Interviewer: The target is an HTH cro/C1-type domain-containing protein from an unclassified Phenylobacterium.

Target sequence: MTQDPIDVVIGEAVRARRIEIGVSQNALAKALGLSFQQIQKYELGGNRIATSRLIHIARVLQCKITDFIPEDDR

Starting minibinder: SRERFRRELRRLVDFAEDELERIAMRFRKRHRDKDQRRRVIRVVMRAIRNLRRVLSGTGGSASDLARIRRAAREERRVLRAALKELKAQ

In silico complex, binder last:
């Protein structure tokens, strides 16, 4: 099963925003009720993020879900 | 074993990425300029991608540990130099 490039782009966007606002992976996991490993997998594109989960992530990271989407697909 | 070395290489890269993130986060605390913060984020994300690229090219041998350590030192150096240039502007 090959990793989807879109999931990689979304995961990198989540990581970039998280670093931008100064939130650790552990703090993001805690805020979402998820494990540290689950956040790591999301950020690497190794575990697909459900849309509802991506909305919750955007709320924690104080941005909009479209901020994680490639510009061409917004 | 090769698998054991590969796990250790991943842990080394994870630690190095964490160091890069901490450097970027310290910079953002001291600088409120939105363009400077975006520039730092682009630099740190490039450094993380570079480390992952080096990791993917390893065969899981002991010599790969030295390769990863060198790459981690280089990416830290590049990030710190980029931050120094941003501070001078």
């Amino acid at each position: 099963m090959t990793q989807d490039p879109i999931d990689v782009v979304i995961g990198e966007a989540v990581r970039a925003r998280r670093i931008e606002i100064g939130v650790s992976q552990n703090a993001l996991a805690k805020a979402l009720g998820l494990s540290f490993q689950q956040i790591q997998k999301y950020e690497l594109g190794g575990n697909r993020i459900a849309t509802s989960r991506l909305i919750h992530i955007a709320r924690v990271l104080q941005c909009k879900i479209t901020d994680f989407i490639p510009e061409d697909d917004r | 074993s090769r698998e054991r070395f590969r796990r250790e290489l991943r842990r080394l890269v994870d630690f190095a990425e964490d160091e890069l993130e901490r450097i970027a986060m310290r910079f953002r605390k001291r600088h409120r300029d939105k363009d400077q913060r975006r520039r730092v984020i682009r630099v740190v994300m490039r450094a993380i991608r570079n480390l992952r690229r080096v990791l993917s090219g390893t065969g899981g041998s002991a010599s790969d540990l030295a390769r990863i350590r060198r790459a981690a030192r280089e990416e830290r150096r590049v990030l710190r130099a980029a931050l120094k240039e941003l501070k001078a502007q």

Designer: Every structure and outcome here is a computed prediction, not a laboratory measurement.

Interviewer: What happens when the binder takes Arg38 to Asp and Arg52 to Leu?

Designer: It is predicted to bind far more weakly. Both sit on its second helix, where Arg38 grazes target Glu20 and Arg52 rests against target Leu44. The variant cannot be placed reliably, so its contacts are unknown. Aspartate might repel Glu20, but either mutation could be responsible. The starting design remains the current lead.

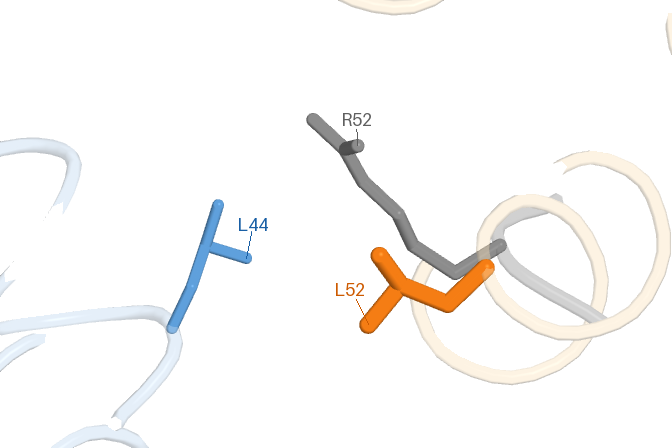
Binder Arg52 to Leu near target Leu44, with the variant overlaid on the earlier pose, the old side chain gray, the new one orange and the target residue blue. Dashes in these pictures mark polar contacts in a single prediction; the discussion ignores those that don't recur across predictions.

Interviewer: How about Glu17 to Trp with Arg28 to His, on the first helix?

Designer: That ranks lower. Tryptophan lies across target Glu12, Arg15, Ala16 and Ile19, but gives up glutamate's salt bridge to Arg15. Histidine keeps target Gly22 while losing Ile21 and a hydrogen bond to the Glu20 backbone. The pose shifts too, with binder Asp18 now pairing with target Arg15, so the cause is hard to isolate.

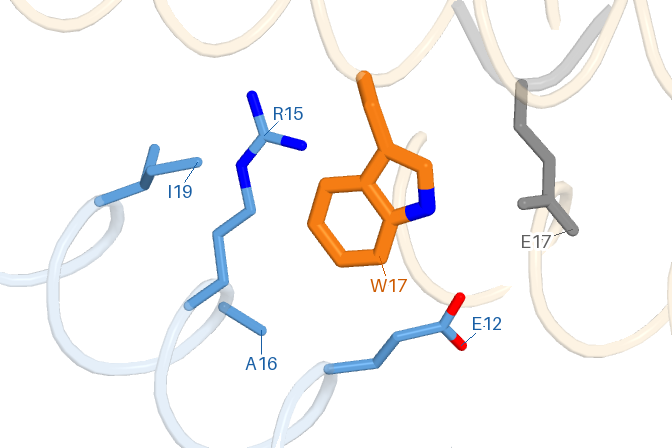
Binder Glu17 to Trp beside target Glu12, Arg15, Ala16 and Ile19, with the old binder overlaid on the new pose.

Interviewer: And Arg28 to Ala alone?

Designer: The modelled interface improves, and this becomes the current lead. Arginine's backbone hydrogen bond to target Glu20 and its contacts with Ile21 and Gly22 disappear, leaving alanine just brushing Glu20. Those losses don't explain a gain. Perhaps confining a long, charged side chain there costs more than its contacts repay.

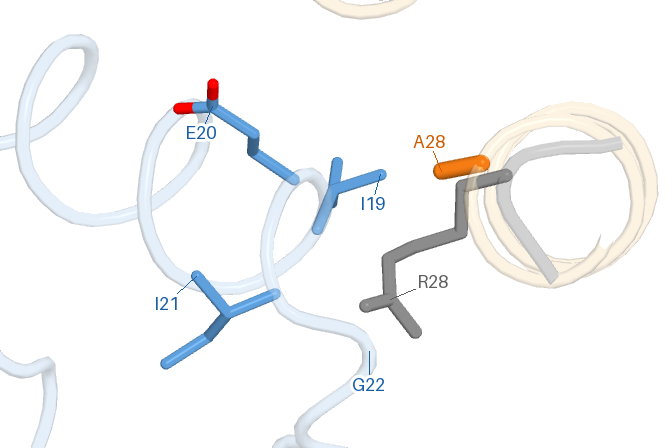
Binder Arg28 to Ala beside target Ile19, Glu20, Ile21 and Gly22.

Interviewer: With Ala28 in place, what do Glu21 to Asp and Met45 to Val do?

Designer: They come out far behind in the prediction. On the first helix, aspartate retains glutamate's salt bridges to target Arg15 and Arg18 and its contact with Ile19. On the second, valine reaches target Glu12 and Arg15 but loses methionine's contact with Ala16. Shortening two central side chains may loosen the fit.

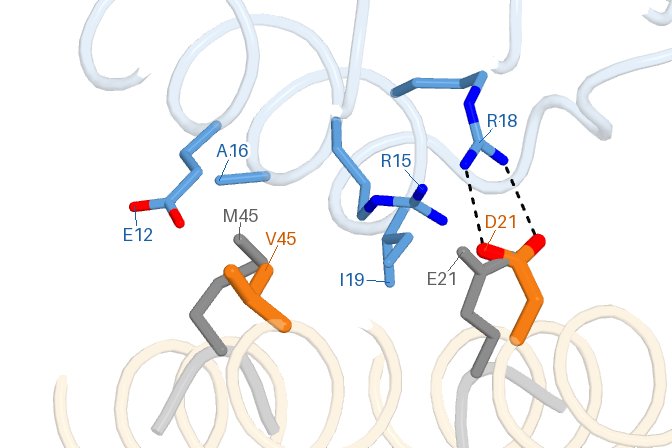
Binder Glu21 to Asp and Met45 to Val with target Glu12, Arg15, Ala16, Arg18 and Ile19.

Interviewer: What about Met25 to Val together with Met45 to Val?

Designer: The pair is predicted to destabilize the complex greatly. Met25, on the binder's first helix, covers target Ile19 and Gly22, whereas valine only skims Ile19. Val45 keeps target Glu12 and Ala16 but loses Arg15. Valine is shorter and less flexible than methionine, so lost reach is a plausible cause.

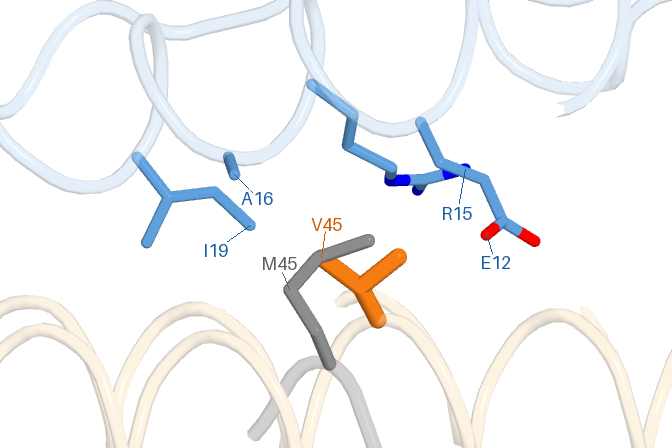
Binder Met45 to Val facing target Glu12, Arg15, Ala16 and Ile19.

Interviewer: How does Arg38 to Lys fare?

Designer: It ranks about level, so the current lead stays. The positive charge is preserved, and neither side chain holds a lasting contact with the target.

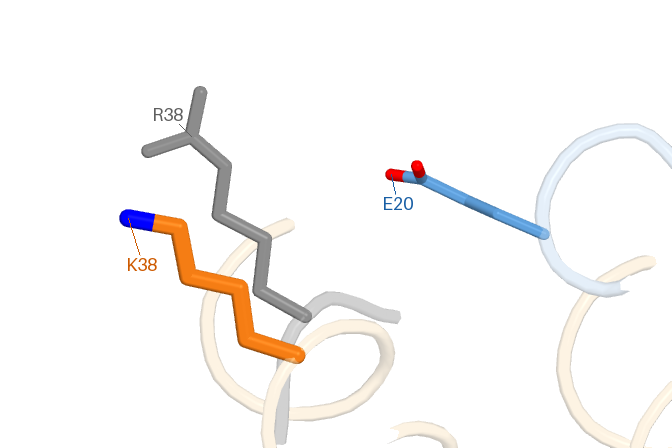
Binder Arg38 to Lys near target Glu20.

Interviewer: And Glu21 to Asp with Lys29 to Arg?

Designer: The modelled interface deteriorates sharply. Asp21 still pairs with target Arg15 and Arg18. Further along the first helix, Arg29 reaches target Gly22 where lysine had no stable partner, and binder Met25 adds target Ser24. These contacts don't account for the drop.

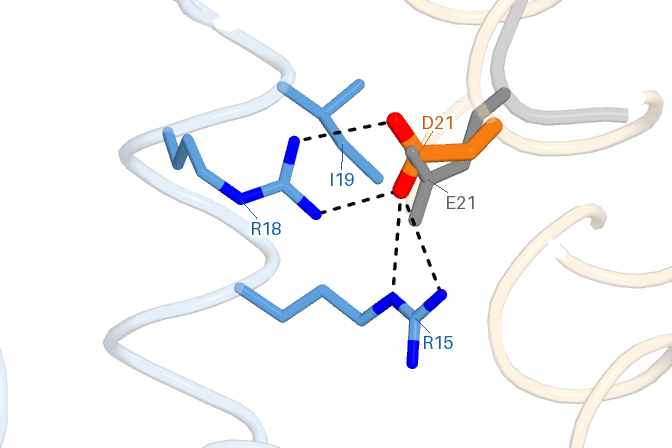
Binder Glu21 to Asp with target Arg15, Arg18 and Ile19.

Interviewer: What comes of Glu17 to Gln and Ala28 to Pro?

Designer: That variant ranks much lower. Glutamine trades the salt bridge with target Arg15 for a hydrogen bond, and proline grazes target Gly22 instead of Glu20. Binder Met25 also loses target Ile19, and binder Arg52 loses target Leu44. Proline lacks the backbone hydrogen bond donor a helix uses and may distort the first helix, though its effect isn't separated from the lost charge.

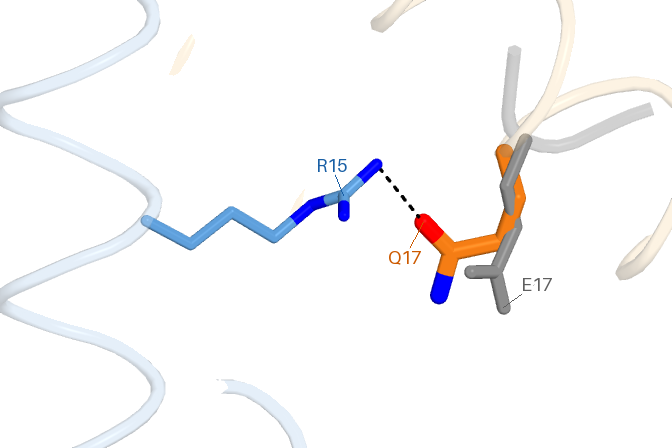
Binder Glu17 to Gln beside target Arg15.

Interviewer: Suppose the mutations are Glu17 to Asp and Ile41 to Gln.

Designer: Then it is predicted to bind much more weakly. The shorter aspartate hardly reaches target Arg15, and the salt bridge goes. Ile41, on the binder's second helix, sits against target Ala16, Ile19 and Glu20, and glutamine loses Ile19. A polar amide may suit that largely nonpolar patch poorly. Binder Arg52 also leaves target Leu44.

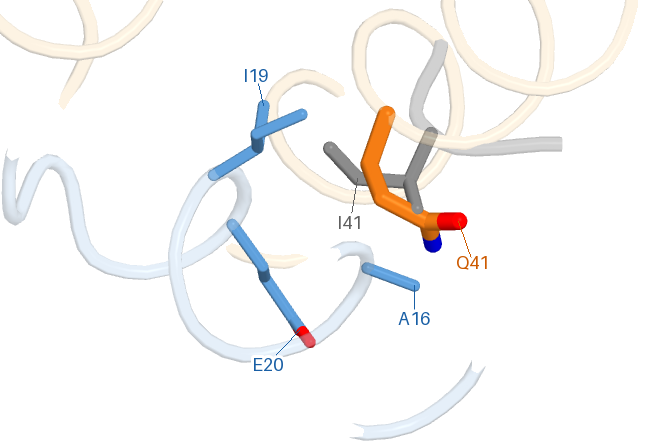
Binder Ile41 to Gln against target Ala16, Ile19 and Glu20.

Interviewer: What does Glu21 to Asp do by itself?

Designer: It comes out far behind in the prediction. The salt bridges to target Arg15 and Arg18 persist, as do the Ile19 contact and the nearby like charge of target Glu43. Binder Met25 gains target Ser24, while binder Met45 loses target Ala16. Aspartate is one methylene shorter, so keeping those bridges may pull the surrounding interface out of its preferred fit. This mutation could be enough to explain the earlier losses that include it.

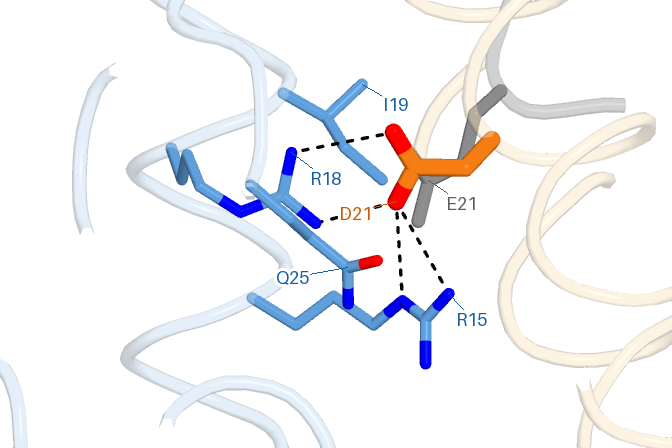
Binder Glu21 to Asp among target Arg15, Arg18, Ile19 and Gln25.

Interviewer: And Arg52 to Tyr?

Designer: It ranks lower. Tyrosine keeps the contact with target Leu44 and removes a positive charge near target Arg15. That sounds helpful, so the contacts leave the result unexplained.

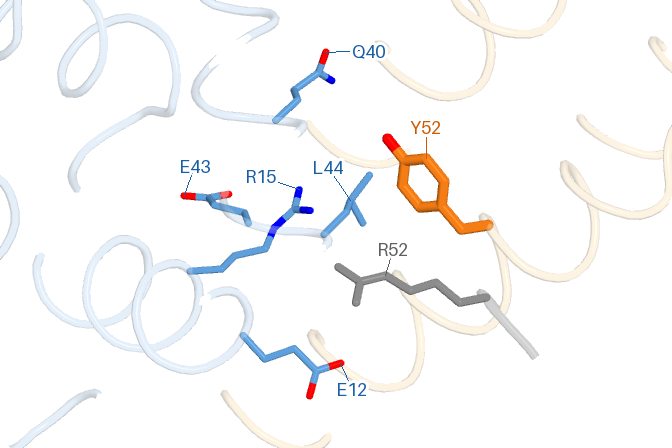
Binder Arg52 to Tyr with target Glu12, Arg15, Gln40, Glu43 and Leu44.

Interviewer: What if Glu21 to Asp comes with Met25 to Val?

Designer: Predicted binding is about unchanged, and the current lead is kept. Asp21 holds both target arginines but moves from target Ile19 to Gln25. Val25 keeps target Ile19 and Gly22 and adds Val23 and Ser24. Binder Ala24 and Lys29 also meet target Ile19 and Gly22, respectively. Valine thus offsets aspartate's penalty, perhaps because two shorter side chains a turn apart let the helix settle differently.

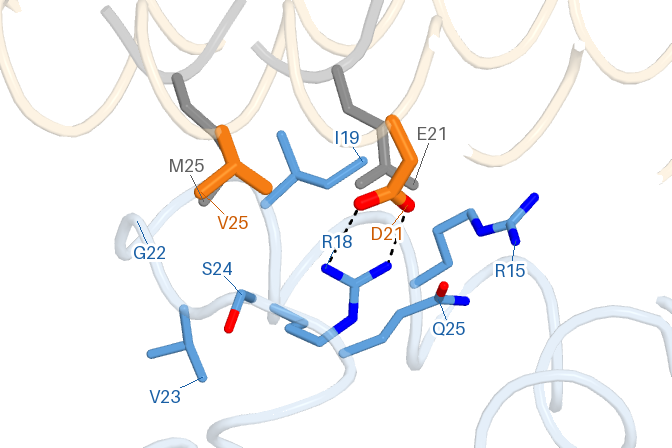
Binder Glu21 to Asp and Met25 to Val with target Arg15, Arg18, Ile19 and Gly22 through Gln25.

Interviewer: How about Ile41 to Lys with Arg52 to Tyr?

Designer: The variant ranks far lower, and its placement is too uncertain to read contacts from. Tyrosine is already unfavorable alone. Lysine may add to that by bringing a charge to where isoleucine covers target Ala16 and Ile19, even with Glu20 nearby.

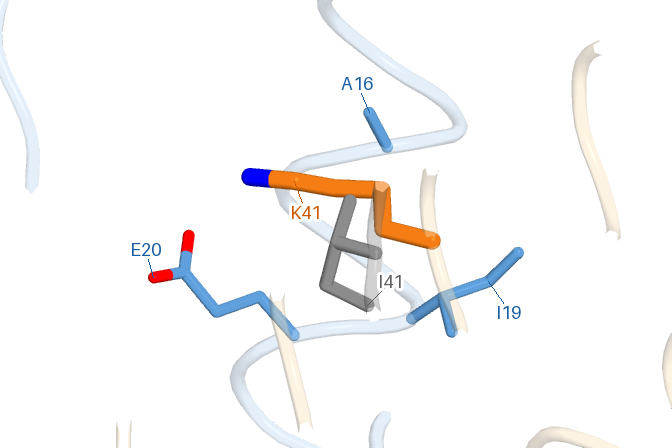
Binder Ile41 to Lys near target Ala16, Ile19 and Glu20.

Interviewer: What do Asp14 to Glu and Arg38 to Met give?

Designer: A variant predicted to bind more tightly, which becomes the current lead, still carrying Ala28. Position 14, on the first helix, only skims target Gln40 before and after. Met38 lightly meets target Glu20, where arginine had no lasting contact. The clearer changes are indirect: binder Lys34 and Arg37 both form salt bridges to Glu20, although Lys34 also nears target Arg17, and binder Arg52 is no longer close to target Arg15. Better charge pairing may explain the gain, but neither mutation can take the credit alone.

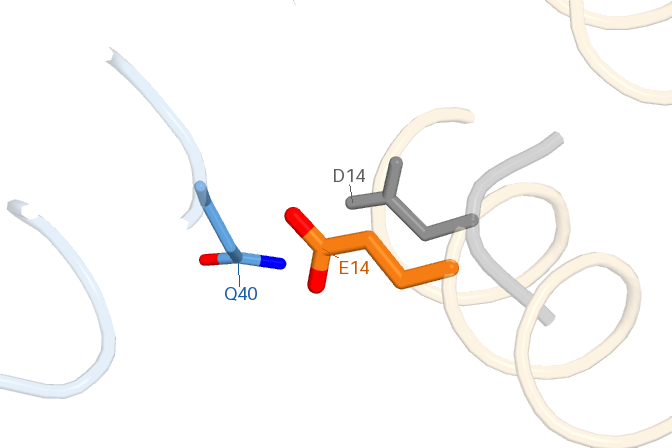
Binder Asp14 to Glu near target Gln40.

Interviewer: From there, what about Met25 to Val and Met38 to Arg?

Designer: The modelled interface deteriorates badly. Valine still meets target Ile19 and Gly22, and position 38 still brushes target Glu20, but binder Lys34 and Arg37 lose their salt bridges to it. The restored arginine may disturb those positive neighbors, though valine could contribute too.

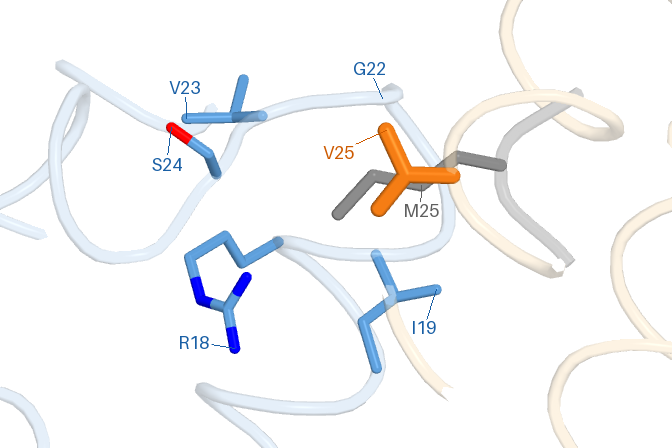
Binder Met25 to Val beside target Arg18, Ile19, Gly22, Val23 and Ser24.

Interviewer: And Glu21 to Asp with Lys34 to Arg?

Designer: They are predicted to destabilize the complex severely. Arg34, on the binder's second helix, keeps the bridge to target Glu20 and avoids target Arg17. Asp21 keeps target Arg15, Arg18 and Ile19. The contacts show no clear defect, but aspartate's result alone makes it the likelier cause.

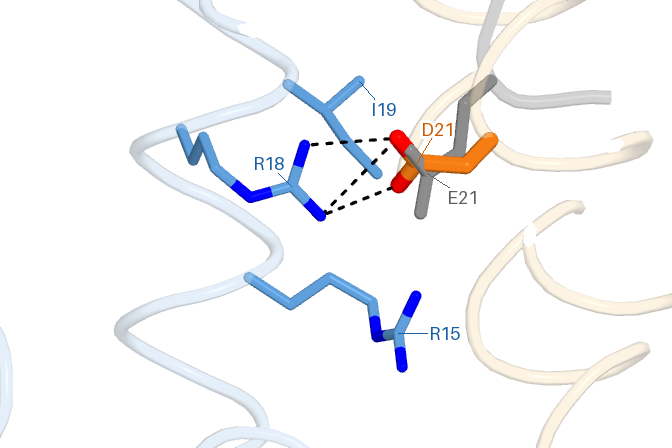
Binder Glu21 to Asp facing target Arg15, Arg18 and Ile19.

Interviewer: How does Glu21 to Asp fare with Ile48 to Leu?

Designer: It falls far behind in the prediction, with no dependable binding arrangement. In the current lead, Glu21 and the second helix's Ile48 both engage target Arg15. Changing the reach of one and the branching of the other may undermine that shared site.

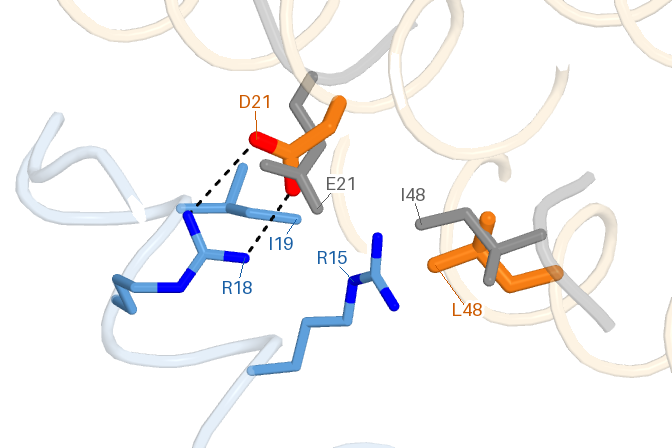
Binder Glu21 to Asp and Ile48 to Leu with target Arg15, Arg18 and Ile19.

Interviewer: What happens with Ile41 to Ala and Met45 to Val?

Designer: That variant ranks higher and becomes the current lead. Though smaller, Ala41 retains target Ala16, Ile19 and Glu20, and Val45 retains target Glu12, Arg15 and Ala16. Binder Met25 adds target Val23 and Ser24, and binder Arg37 gains a hydrogen bond to the target's Glu20 backbone. The gain comes despite losing the salt bridges from binder Glu17 to target Arg15 and from binder Lys34 and Arg37 to Glu20. Shrinking neighboring helical turns together may let the second helix sit more snugly, which could be why Val45 fares differently here than with its earlier partners.

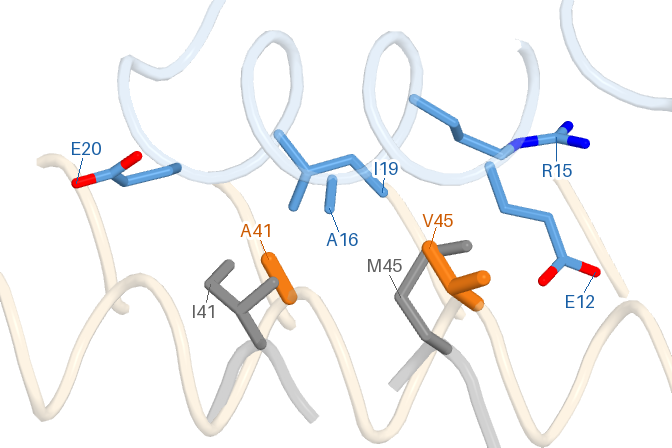
Binder Ile41 to Ala and Met45 to Val against target Glu12, Arg15, Ala16, Ile19 and Glu20.

Interviewer: Which design is best overall?

Designer: That one, carrying Asp14 to Glu, Arg28 to Ala, Arg38 to Met, Ile41 to Ala and Met45 to Val. It ranks far higher than the start, and its interface is predicted with confidence.

Final sequence: SRERFRRELRRLVEFAEDELERIAMRFAKRHRDKDQRMRVARVVVRAIRNLRRVLSGTGGSASDLARIRRAAREERRVLRAALKELKAQ

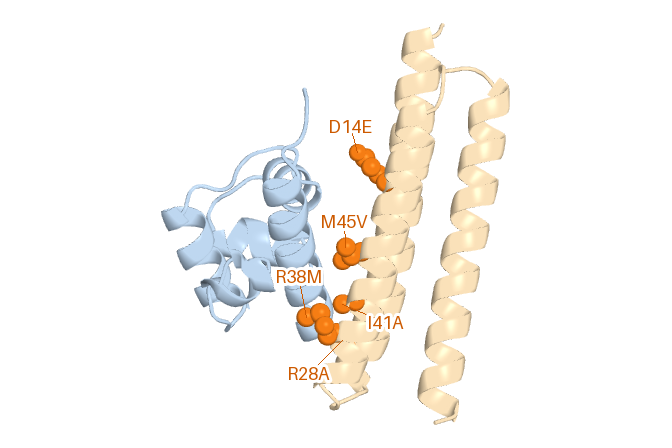
The whole final complex, with the target pale blue, the binder pale orange and side chains that differ from the start as orange spheres.

Interviewer: So what does this target want from a binder?

Designer: On the binder's first helix, the predictions favor glutamate at 21, reaching target Arg15 and Arg18 while lying against Ile19. They also favor a flexible methionine at 25 over the target's Gly22 to Ser24 loop, and a small alanine at 28.

On the second helix, they favor nonpolar side chains around target Ala16 and Ile19: Ala41 and Val45 as a pair, with Met38 and Val44 alongside. Around these, binder Arg37 bonds to the target's Glu20 backbone, and binder Arg42, Ile48, Arg49 and Arg52 meet target Ala16, Arg15, Glu12 and Leu44, respectively.

They disfavor tyrosine at 52, and aspartate at 21 unless Val25 accompanies it, which only breaks even. Polar or charged residues at 41, proline at 28 and replacements for Glu17 also look risky, though they appear only in combinations. Above all, the predictions favor side chains whose lengths suit their neighbors, since retaining a salt bridge or adding a contact does not guarantee a better fit.